# A helical minibinder against an Aquirhabdus DUF1566 protein

The starting design is a 66-residue minibinder that lays two helices against a DUF1566 domain-containing protein from Aquirhabdus. All structures and binding effects described here are computed, not measured.

Target sequence: MYNKLLSALFVVVSLGSANNLALADDAQLPANCPAPAAPTETTEPTLASQGMWKDPNTQLIWSRCALGQEWAGDVCTGEPVKLSWKDAKDEVSKVKYAGKYGWRLPTLYELKALKLREMSNPAKACNAPWFFKSTEGYGWNWSSTPYSYFGGSLAWGVDLDSDKWDSLDKSRELRTFLVRRD

Starting design: NKMISELIQYLKQQILSIENEIAAAEIARAKAGEAASDEDKADQKAKEDMLMFLFQMLDKAKELQQ

Co-folded model of the target and the binder:
């Protein structure tokens, strides 16, 4: 009698988890964004042609690709690297991206404010750094913001494919995007 | 309804205003070649705490819109 009840509980839990993941996929991203025009041979190098984007409100420079990917003129290629929170912070601080050093993880508020400002406005959504030509979505990404409660084992992540954000175990391996100032 | 949509727009405006304040302070220190003081860090922490609250309220308001 107890074995049948336990089986029912496992099925309900599994269905709930799968449904949430499926609903957060590519449906949250602007799917019809045009590719940016490739620079002509006579065009001076721009931040965009180098896989970077400067936020006109904050003057932060964002990578268009996740850590581990390469900018290929109009798209990010390669697999994003997924790292623990500490390893992500360490790796980003020493990485060379777009020919530059001096990168860091964005804060929670930088990620969320950029999503709110650039991604929720249809006239701007295709210019946001991580919406260029991704067929796999962007998933959960680390912010640099620790969660100060409960012994310091948690930090904030953002799901870039949905409106979700949560404090997550620092040992989880997530993607990251990069920011810098000039 | 209309009241919830107006609340959502108000919350967005407050979030963007605080984002601009944090960015302006960071830009000013960078131009001056100055590191953030303990007072600057405390001020930014207070603004970030307000941003946390505003984002939580925005999520709640969106839930009420269904």
């Amino acid at each position: 009698m107890y074995n049948k009840l336990l089986s029912a509980l496992f099925v309900v839990v599994s269905l709930g988890s799968a449904n949430n993941l499926a609903l957060a996929d590519d449906a949250q991203l602007p799917a019809n964004c045009p590719a940016p025009a490739a620079p002509t041979e006579t065009t001076e190098p721009t931040l965009a042609s180098q896989g970077m984007w400067k936020d006109p409100n904050t003057q932060l420079i964002w990578s268009r690709c996740a850590l581990g990917q390469e900018w290929a003129g109009d798209v990010c290629t390669g697999e994003p690297v997924k790292l623990s929170w500490k390893d992500a912070k360490d790796e980003v601080s020493k990485v060379k991206y777009a020919g530059k050093y001096g990168w860091r993880l964005p804060t929670l508020y930088e990620l969320k404010a950029l999503k709110l400002r650039e991604m929720s406005n249809p006239a701007k959504a295709c210019n946001a750094p991580w919406f260029f030509k991704s067929t796999e979505g962007y998933g959960w990404n680390w912010s640099s913001t620790p969660y100060s409660y409960f012994g310091g084992s948690l930090a904030w992540g953002v799901d870039l494919d949905s409106d979700k954000w949560d404090s997550l175990d620092k040992s989880r391996e997530l993607r990251t995007f990069l920011v810098r100032r000039d | 309804n209309k009241m919830i949509s107006e609340l959502i727009q108000y919350l967005k405006q407050q979030i963007l205003s605080i984002e601009n304040e944090i960015a302006a302070a960071e830009i000013a220190r960078a131009k001056a070649g100055e590191a953030a003081s303990d007072e600057d860090k405390a001020d930014q922490k207070a603004k970030e705490d307000m941003l946390m609250f505003l984002f939580q309220m925005l999520d709640k308001a969106k839930e009420l819109q269904q």

On the binder's first helix, Lys12 and Ile15 rest against target Leu116, and Leu16 against target Arg117, while Glu19 and Glu26 form salt bridges with target Arg117 and Arg181, respectively. On its second helix, Glu48, Leu51, Met52 and Phe55 gather around target Tyr109, and Met52, Phe55, Gln56 and Asp59 meet target Trp165.

Each candidate is built from the running best, initially this design. Residues numbered above 66 are the target's; lower numbers are the binder's unless marked otherwise.

## Contacts along both helices

Carrying L51H+F55H, the binder is predicted to be far weaker than the running best. Leu51 and Phe55 both lie against Tyr109, and Phe55 also reaches Lys112, Ala113 and Trp165. The candidate cannot be placed reliably, which suggests that a pair of histidines is too polar for this patch.

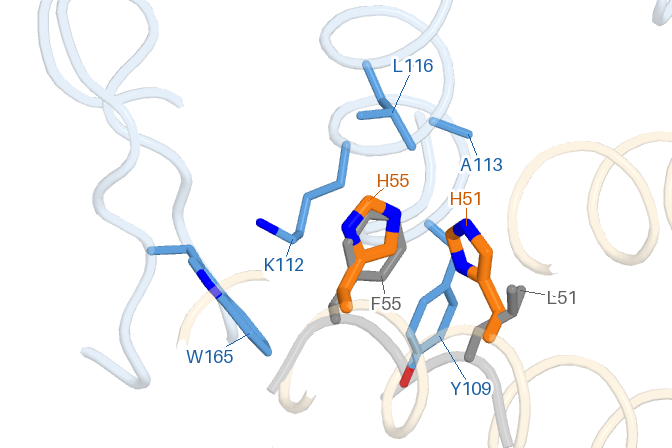
F55H+L51H overlaid on the earlier pose near Tyr109 and Trp165, with old side chains gray, new ones orange and target residues blue. Here and below, any dashes link polar atoms that lie close in one sampled model; a bond that most other predictions lack is treated as absent in the text.

Variant L16A+E26L+I27V is predicted to be strongly affinity-lowering. It shortens the side chains touching Arg117 and target Gln59 and removes the charge paired with Arg181. Any of these could matter, and no dependable pose emerges to distinguish them.

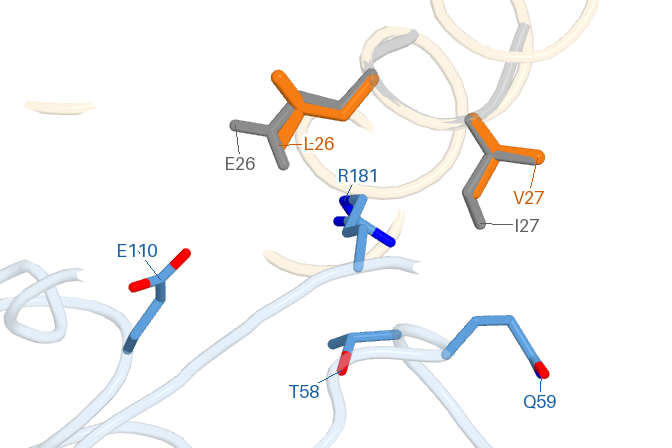
E26L+I27V overlaid on the earlier pose, beside target Gln59, Glu110 and Arg181.

Modeling suggests that, upon E48M+L51V, the binder loses much of its affinity. Both original residues contact Tyr109. The candidate's placement is uncertain, so poorer coverage of that ring by the shorter valine is only one possible cause.

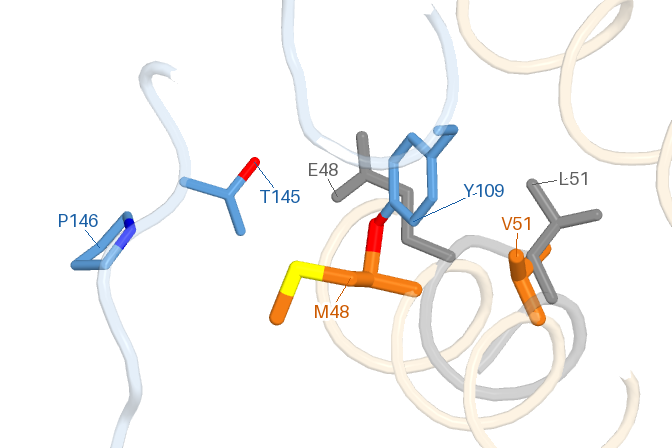
E48M+L51V beside target Tyr109, Thr145 and Pro146.

Introduced into this binder, K12Q+I15K+K62A is a large setback for predicted binding. Lys12 and Ile15 lean on Leu116, whereas Lys62 has no steady partner. No convincing complex results, perhaps because Lys15 brings a charge to a hydrophobic contact.

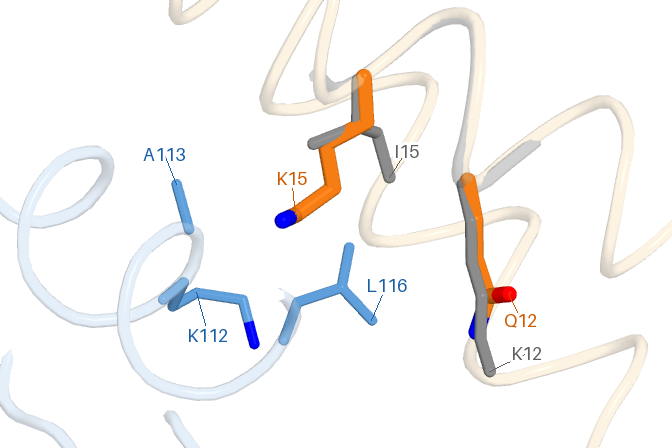
K12Q+I15K overlaid on the earlier pose, near target Lys112, Ala113 and Leu116.

With E19P+F55W+D59E, the design is expected to bind far more weakly. The replacements remove the acid paired with Arg117, enlarge the central ring and lengthen the hydrogen-bond partner of Trp165. Proline may also distort the first helix, but without a trustworthy pose the cause remains open.

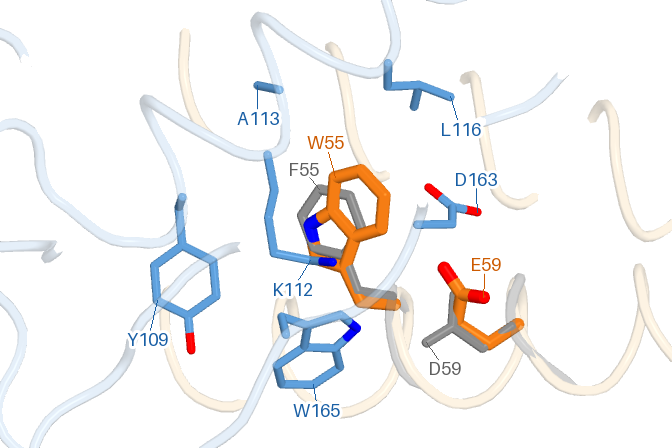
F55W+D59E among target Tyr109, Lys112, Asp163 and Trp165.

## The surface around Ala113, Leu116 and Arg117

Variant L16F+Q56K is computed to be affinity-enhancing and becomes the running best. The pose shifts, and Phe16 touches both Leu116 and Arg117, where leucine reached only Arg117. Lys56 keeps the contact that glutamine made with Trp165. The broader aromatic surface plausibly helps, although neither replacement is tested alone.

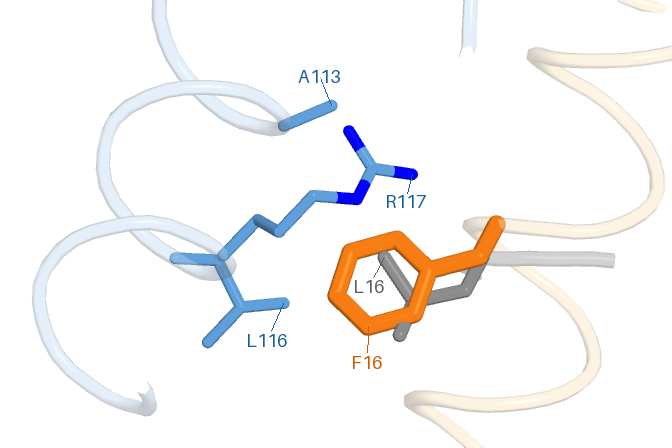
L16F beside target Ala113, Leu116 and Arg117.

In the model, the binder gains affinity upon K12A+E19V, and both replacements are carried forward. Ala12 still meets Leu116. Val19 keeps the Ala113 contact while giving up target Thr58 and the Arg117 salt bridge. Removing a negative charge from beside target Asp55 may outweigh those losses, and valine suits the nonpolar Ala113.

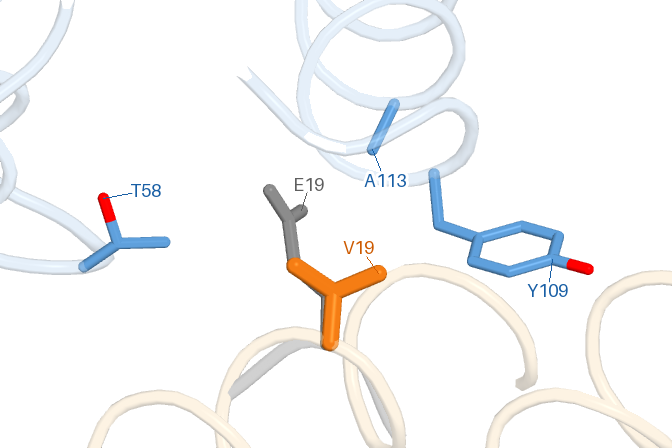
E19V near target Thr58, Tyr109 and Ala113, with the old binder overlaid on the new pose.

Adding Q9L+F55W is a major setback for modeled binding. Position 9 has no steady contact before or after. Trp55 gains Leu116 but leaves Tyr109, and Ile15 loses its own contact with Leu116. The larger ring seems to fit this space less well than phenylalanine.

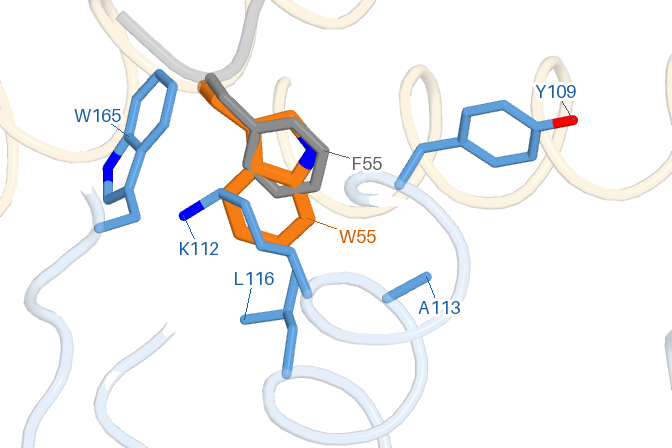
F55W among target Tyr109, Lys112, Leu116 and Trp165.

Carrying F16I+E26Y, the binder is predicted to be much weaker. In a shifted pose, Ile16 retains both partners of Phe16, while Tyr26 lies against Arg181 without the former salt bridge. Losing that charge pair is a plausible cost, though the missing ring at position 16 may contribute.

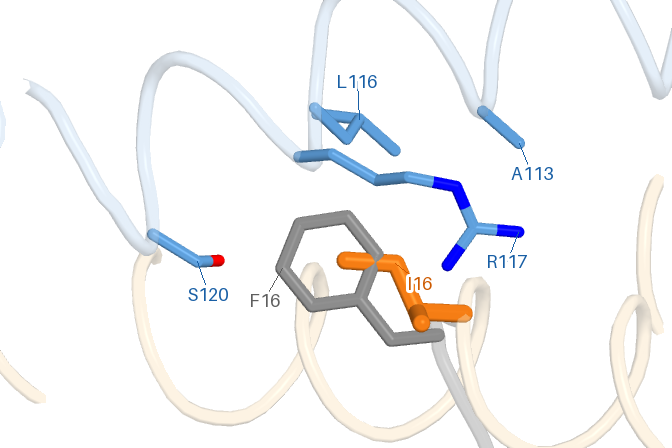
F16I beside target Leu116, Arg117 and Ser120.

Variant M3Y+N20D+Q44R is predicted to enhance affinity and becomes the running best. Asn20 only grazes target Asn57, Thr58 and Arg117, whereas Asp20 forms a salt bridge with Arg117 as the pose shifts. Tyr3 finds no steady partner, and Arg44 merely brushes Thr107. Giving Arg117 an acidic partner again is the likeliest explanation, but it is not isolated.

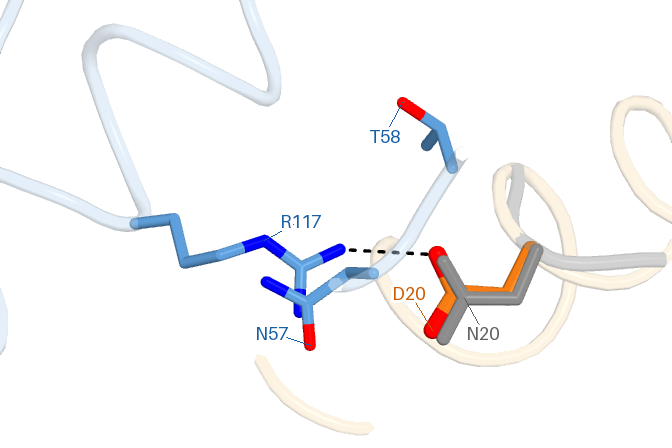
N20D beside target Asn57, Thr58 and Arg117.

## The polar rim and the aromatic contacts

Modeling suggests that the binder loses affinity upon E26Q+E48H. Gln26 reduces the Arg181 salt bridge to a hydrogen bond, and His48 only skims Tyr109 and Thr145, giving up the packing and backbone hydrogen bond between Glu48 and Tyr109. As the pose shifts, Met52 trades Tyr109 for Leu108 and Ile22 reaches Tyr109, apparently without compensating.

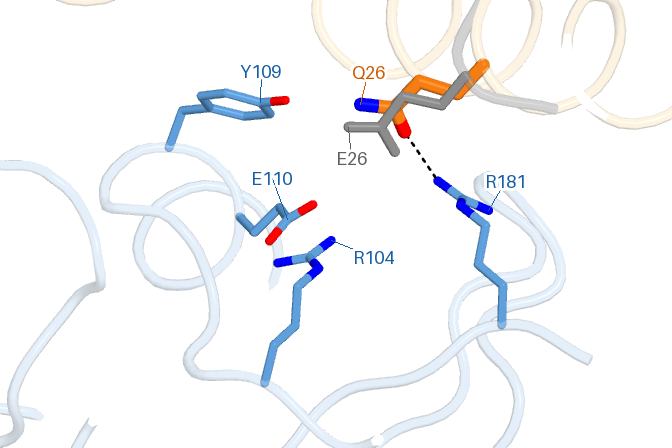
E26Q near target Arg104, Glu110 and Arg181.

Introduced into the running best, F16Y+F55D is a severe setback for predicted binding. Both phenylalanines supply packing, and the candidate has no reliable placement. Aspartate probably sits poorly between Tyr109 and Trp165, where its charge would be shielded from water, although Tyr16 may share the blame.

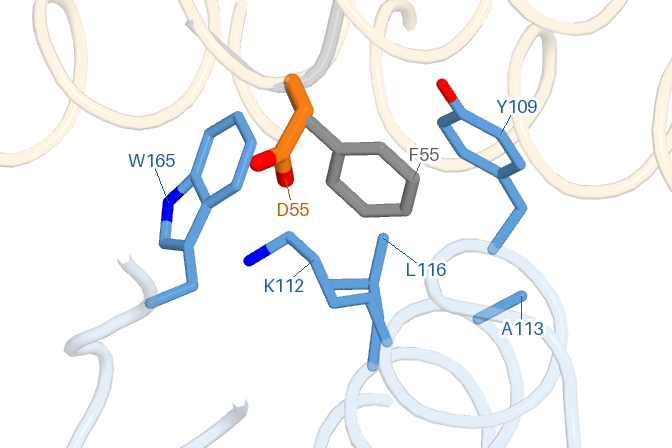
F55D overlaid on the earlier pose, among target Tyr109, Lys112 and Trp165.

With F16Y+D20Y, the binder is expected to be far weaker. In a shifted pose, Tyr16 keeps Arg117 but exchanges Leu116 for Ser120, and Phe55 loses Ala113. Tyr20 hydrogen-bonds to target Asn57 and touches target Thr58 instead of pairing with Arg117. These new contacts seem a poor substitute for the salt bridge and nonpolar packing.

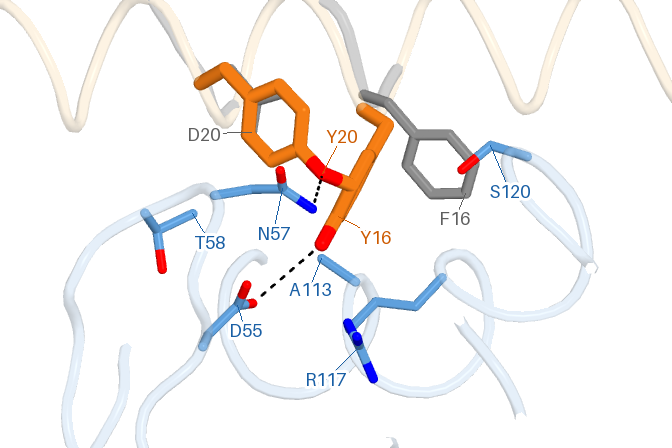
F16Y+D20Y near target Asn57, Thr58, Arg117 and Ser120, with the old binder overlaid on the new pose.

Variant F16Y+A23R+E26L is computed to lower affinity sharply. It adds a hydroxyl near Leu116, puts a long cation at the small contact with target Thr58 and removes the acid facing Arg181. No credible pose is available to separate these effects.

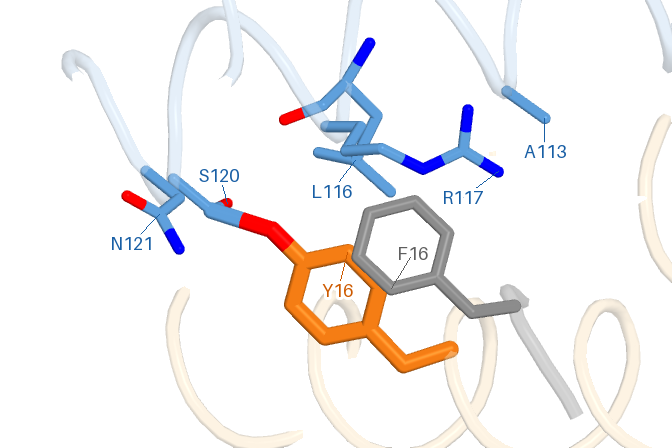
F16Y beside target Leu116, Arg117, Ser120 and Asn121.

Upon R44W+L51V+F55L, the modeled binder loses affinity. Trp44 has no steady contact, Val51 still meets Tyr109, and Leu55 keeps Lys112 and Trp165 but loses Tyr109 and Ala113. The shifted pose brings Phe16 to Ala113 and Val19 to Tyr109, while Ala12 leaves Leu116. Leucine may be too small to span the patch that phenylalanine covers.

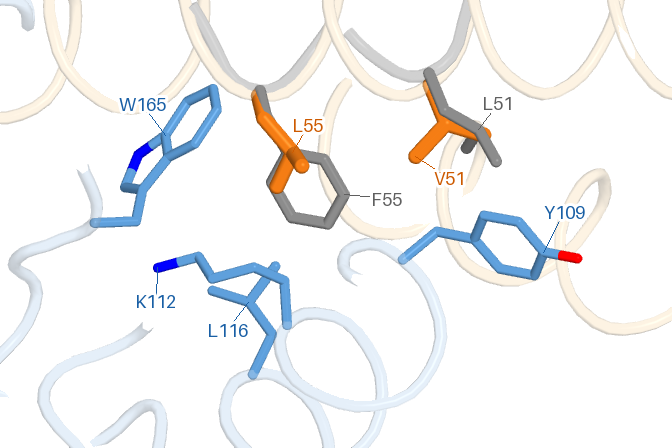
F55L+L51V near target Tyr109, Lys112 and Trp165, with the old binder overlaid on the new pose.

Adding A12R+A23N is a setback for predicted binding. Both positions keep their packing and gain hydrogen bonds, Arg12 to Ser120 and Asn23 to Arg181. The pose shifts, bringing Ile22 and Arg44 to Tyr109 and Glu26 against Arg181. However, Tyr109 loses Met52 and its backbone hydrogen bond with Glu48, and Phe55 leaves Ala113, so the gains may come at the expense of central contacts.

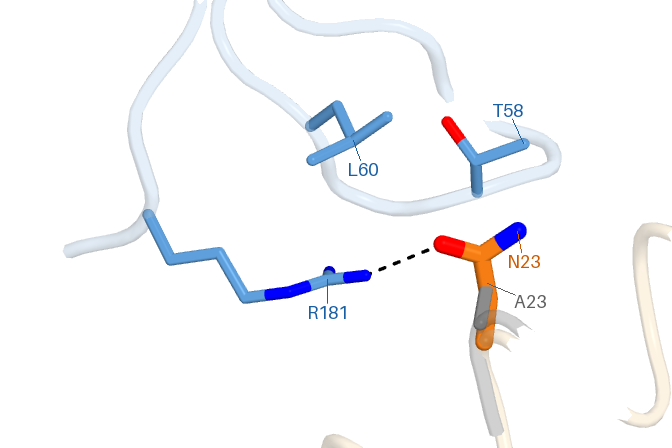
A23N beside target Thr58, Leu60 and Arg181.

Carrying Y3M+V19I+K56R, the design is predicted to bind about as well as the running best, which stays in place. Position 3 still lacks a steady contact, Ile19 adds Tyr109 to Ala113, and Arg56 rests on Trp165 as lysine does. Positions 19 and 56 appear to tolerate conservative replacements.

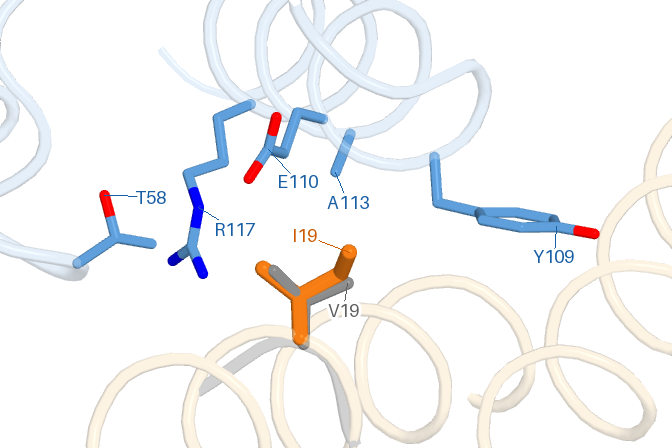
V19I near target Tyr109 and Ala113, with the old binder overlaid on the new pose.

## The interface as a whole

The best design overall carries M3Y+K12A+L16F+E19V+N20D+Q44R+Q56K and is predicted to bind far better than the start. Its interface is modeled with confidence and includes a salt bridge between the unchanged Lys62 and Asp163.

Final design: NKYISELIQYLAQQIFSIVDEIAAAEIARAKAGEAASDEDKADRKAKEDMLMFLFKMLDKAKELQQ

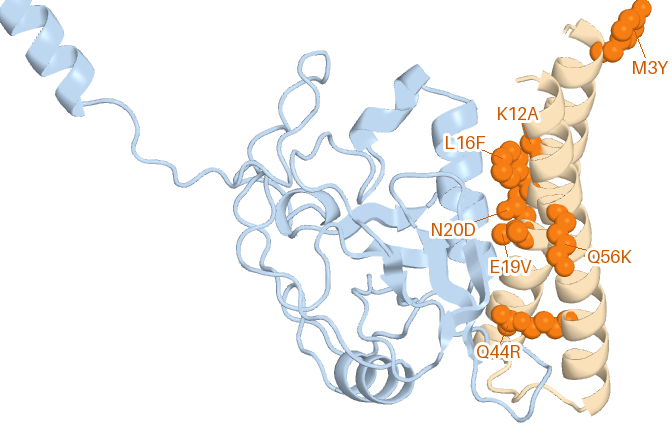
The final complex, with the target pale blue, the binder pale orange and side chains that differ from the start as orange spheres.

Because the replacements come in groups, preferences at single positions remain inferences. The predictions favor a nonpolar center, with Phe55 spanning Tyr109 and Trp165, Leu51 and Met52 alongside, Ile15 and Phe16 on Leu116, and valine or isoleucine at position 19 against Ala113. Around it they favor acids at positions 20 and 26 for Arg117 and Arg181, Glu48 beside Tyr109, small residues at 12 and 23, and lysine or arginine at 56.

They disfavor designs that resize Phe55 or make it polar, put tyrosine at 16, charge position 15, place proline in the first helix or neutralize position 20 or 26. Extra hydrogen bonds at the rim bring no predicted benefit when the central packing is disturbed.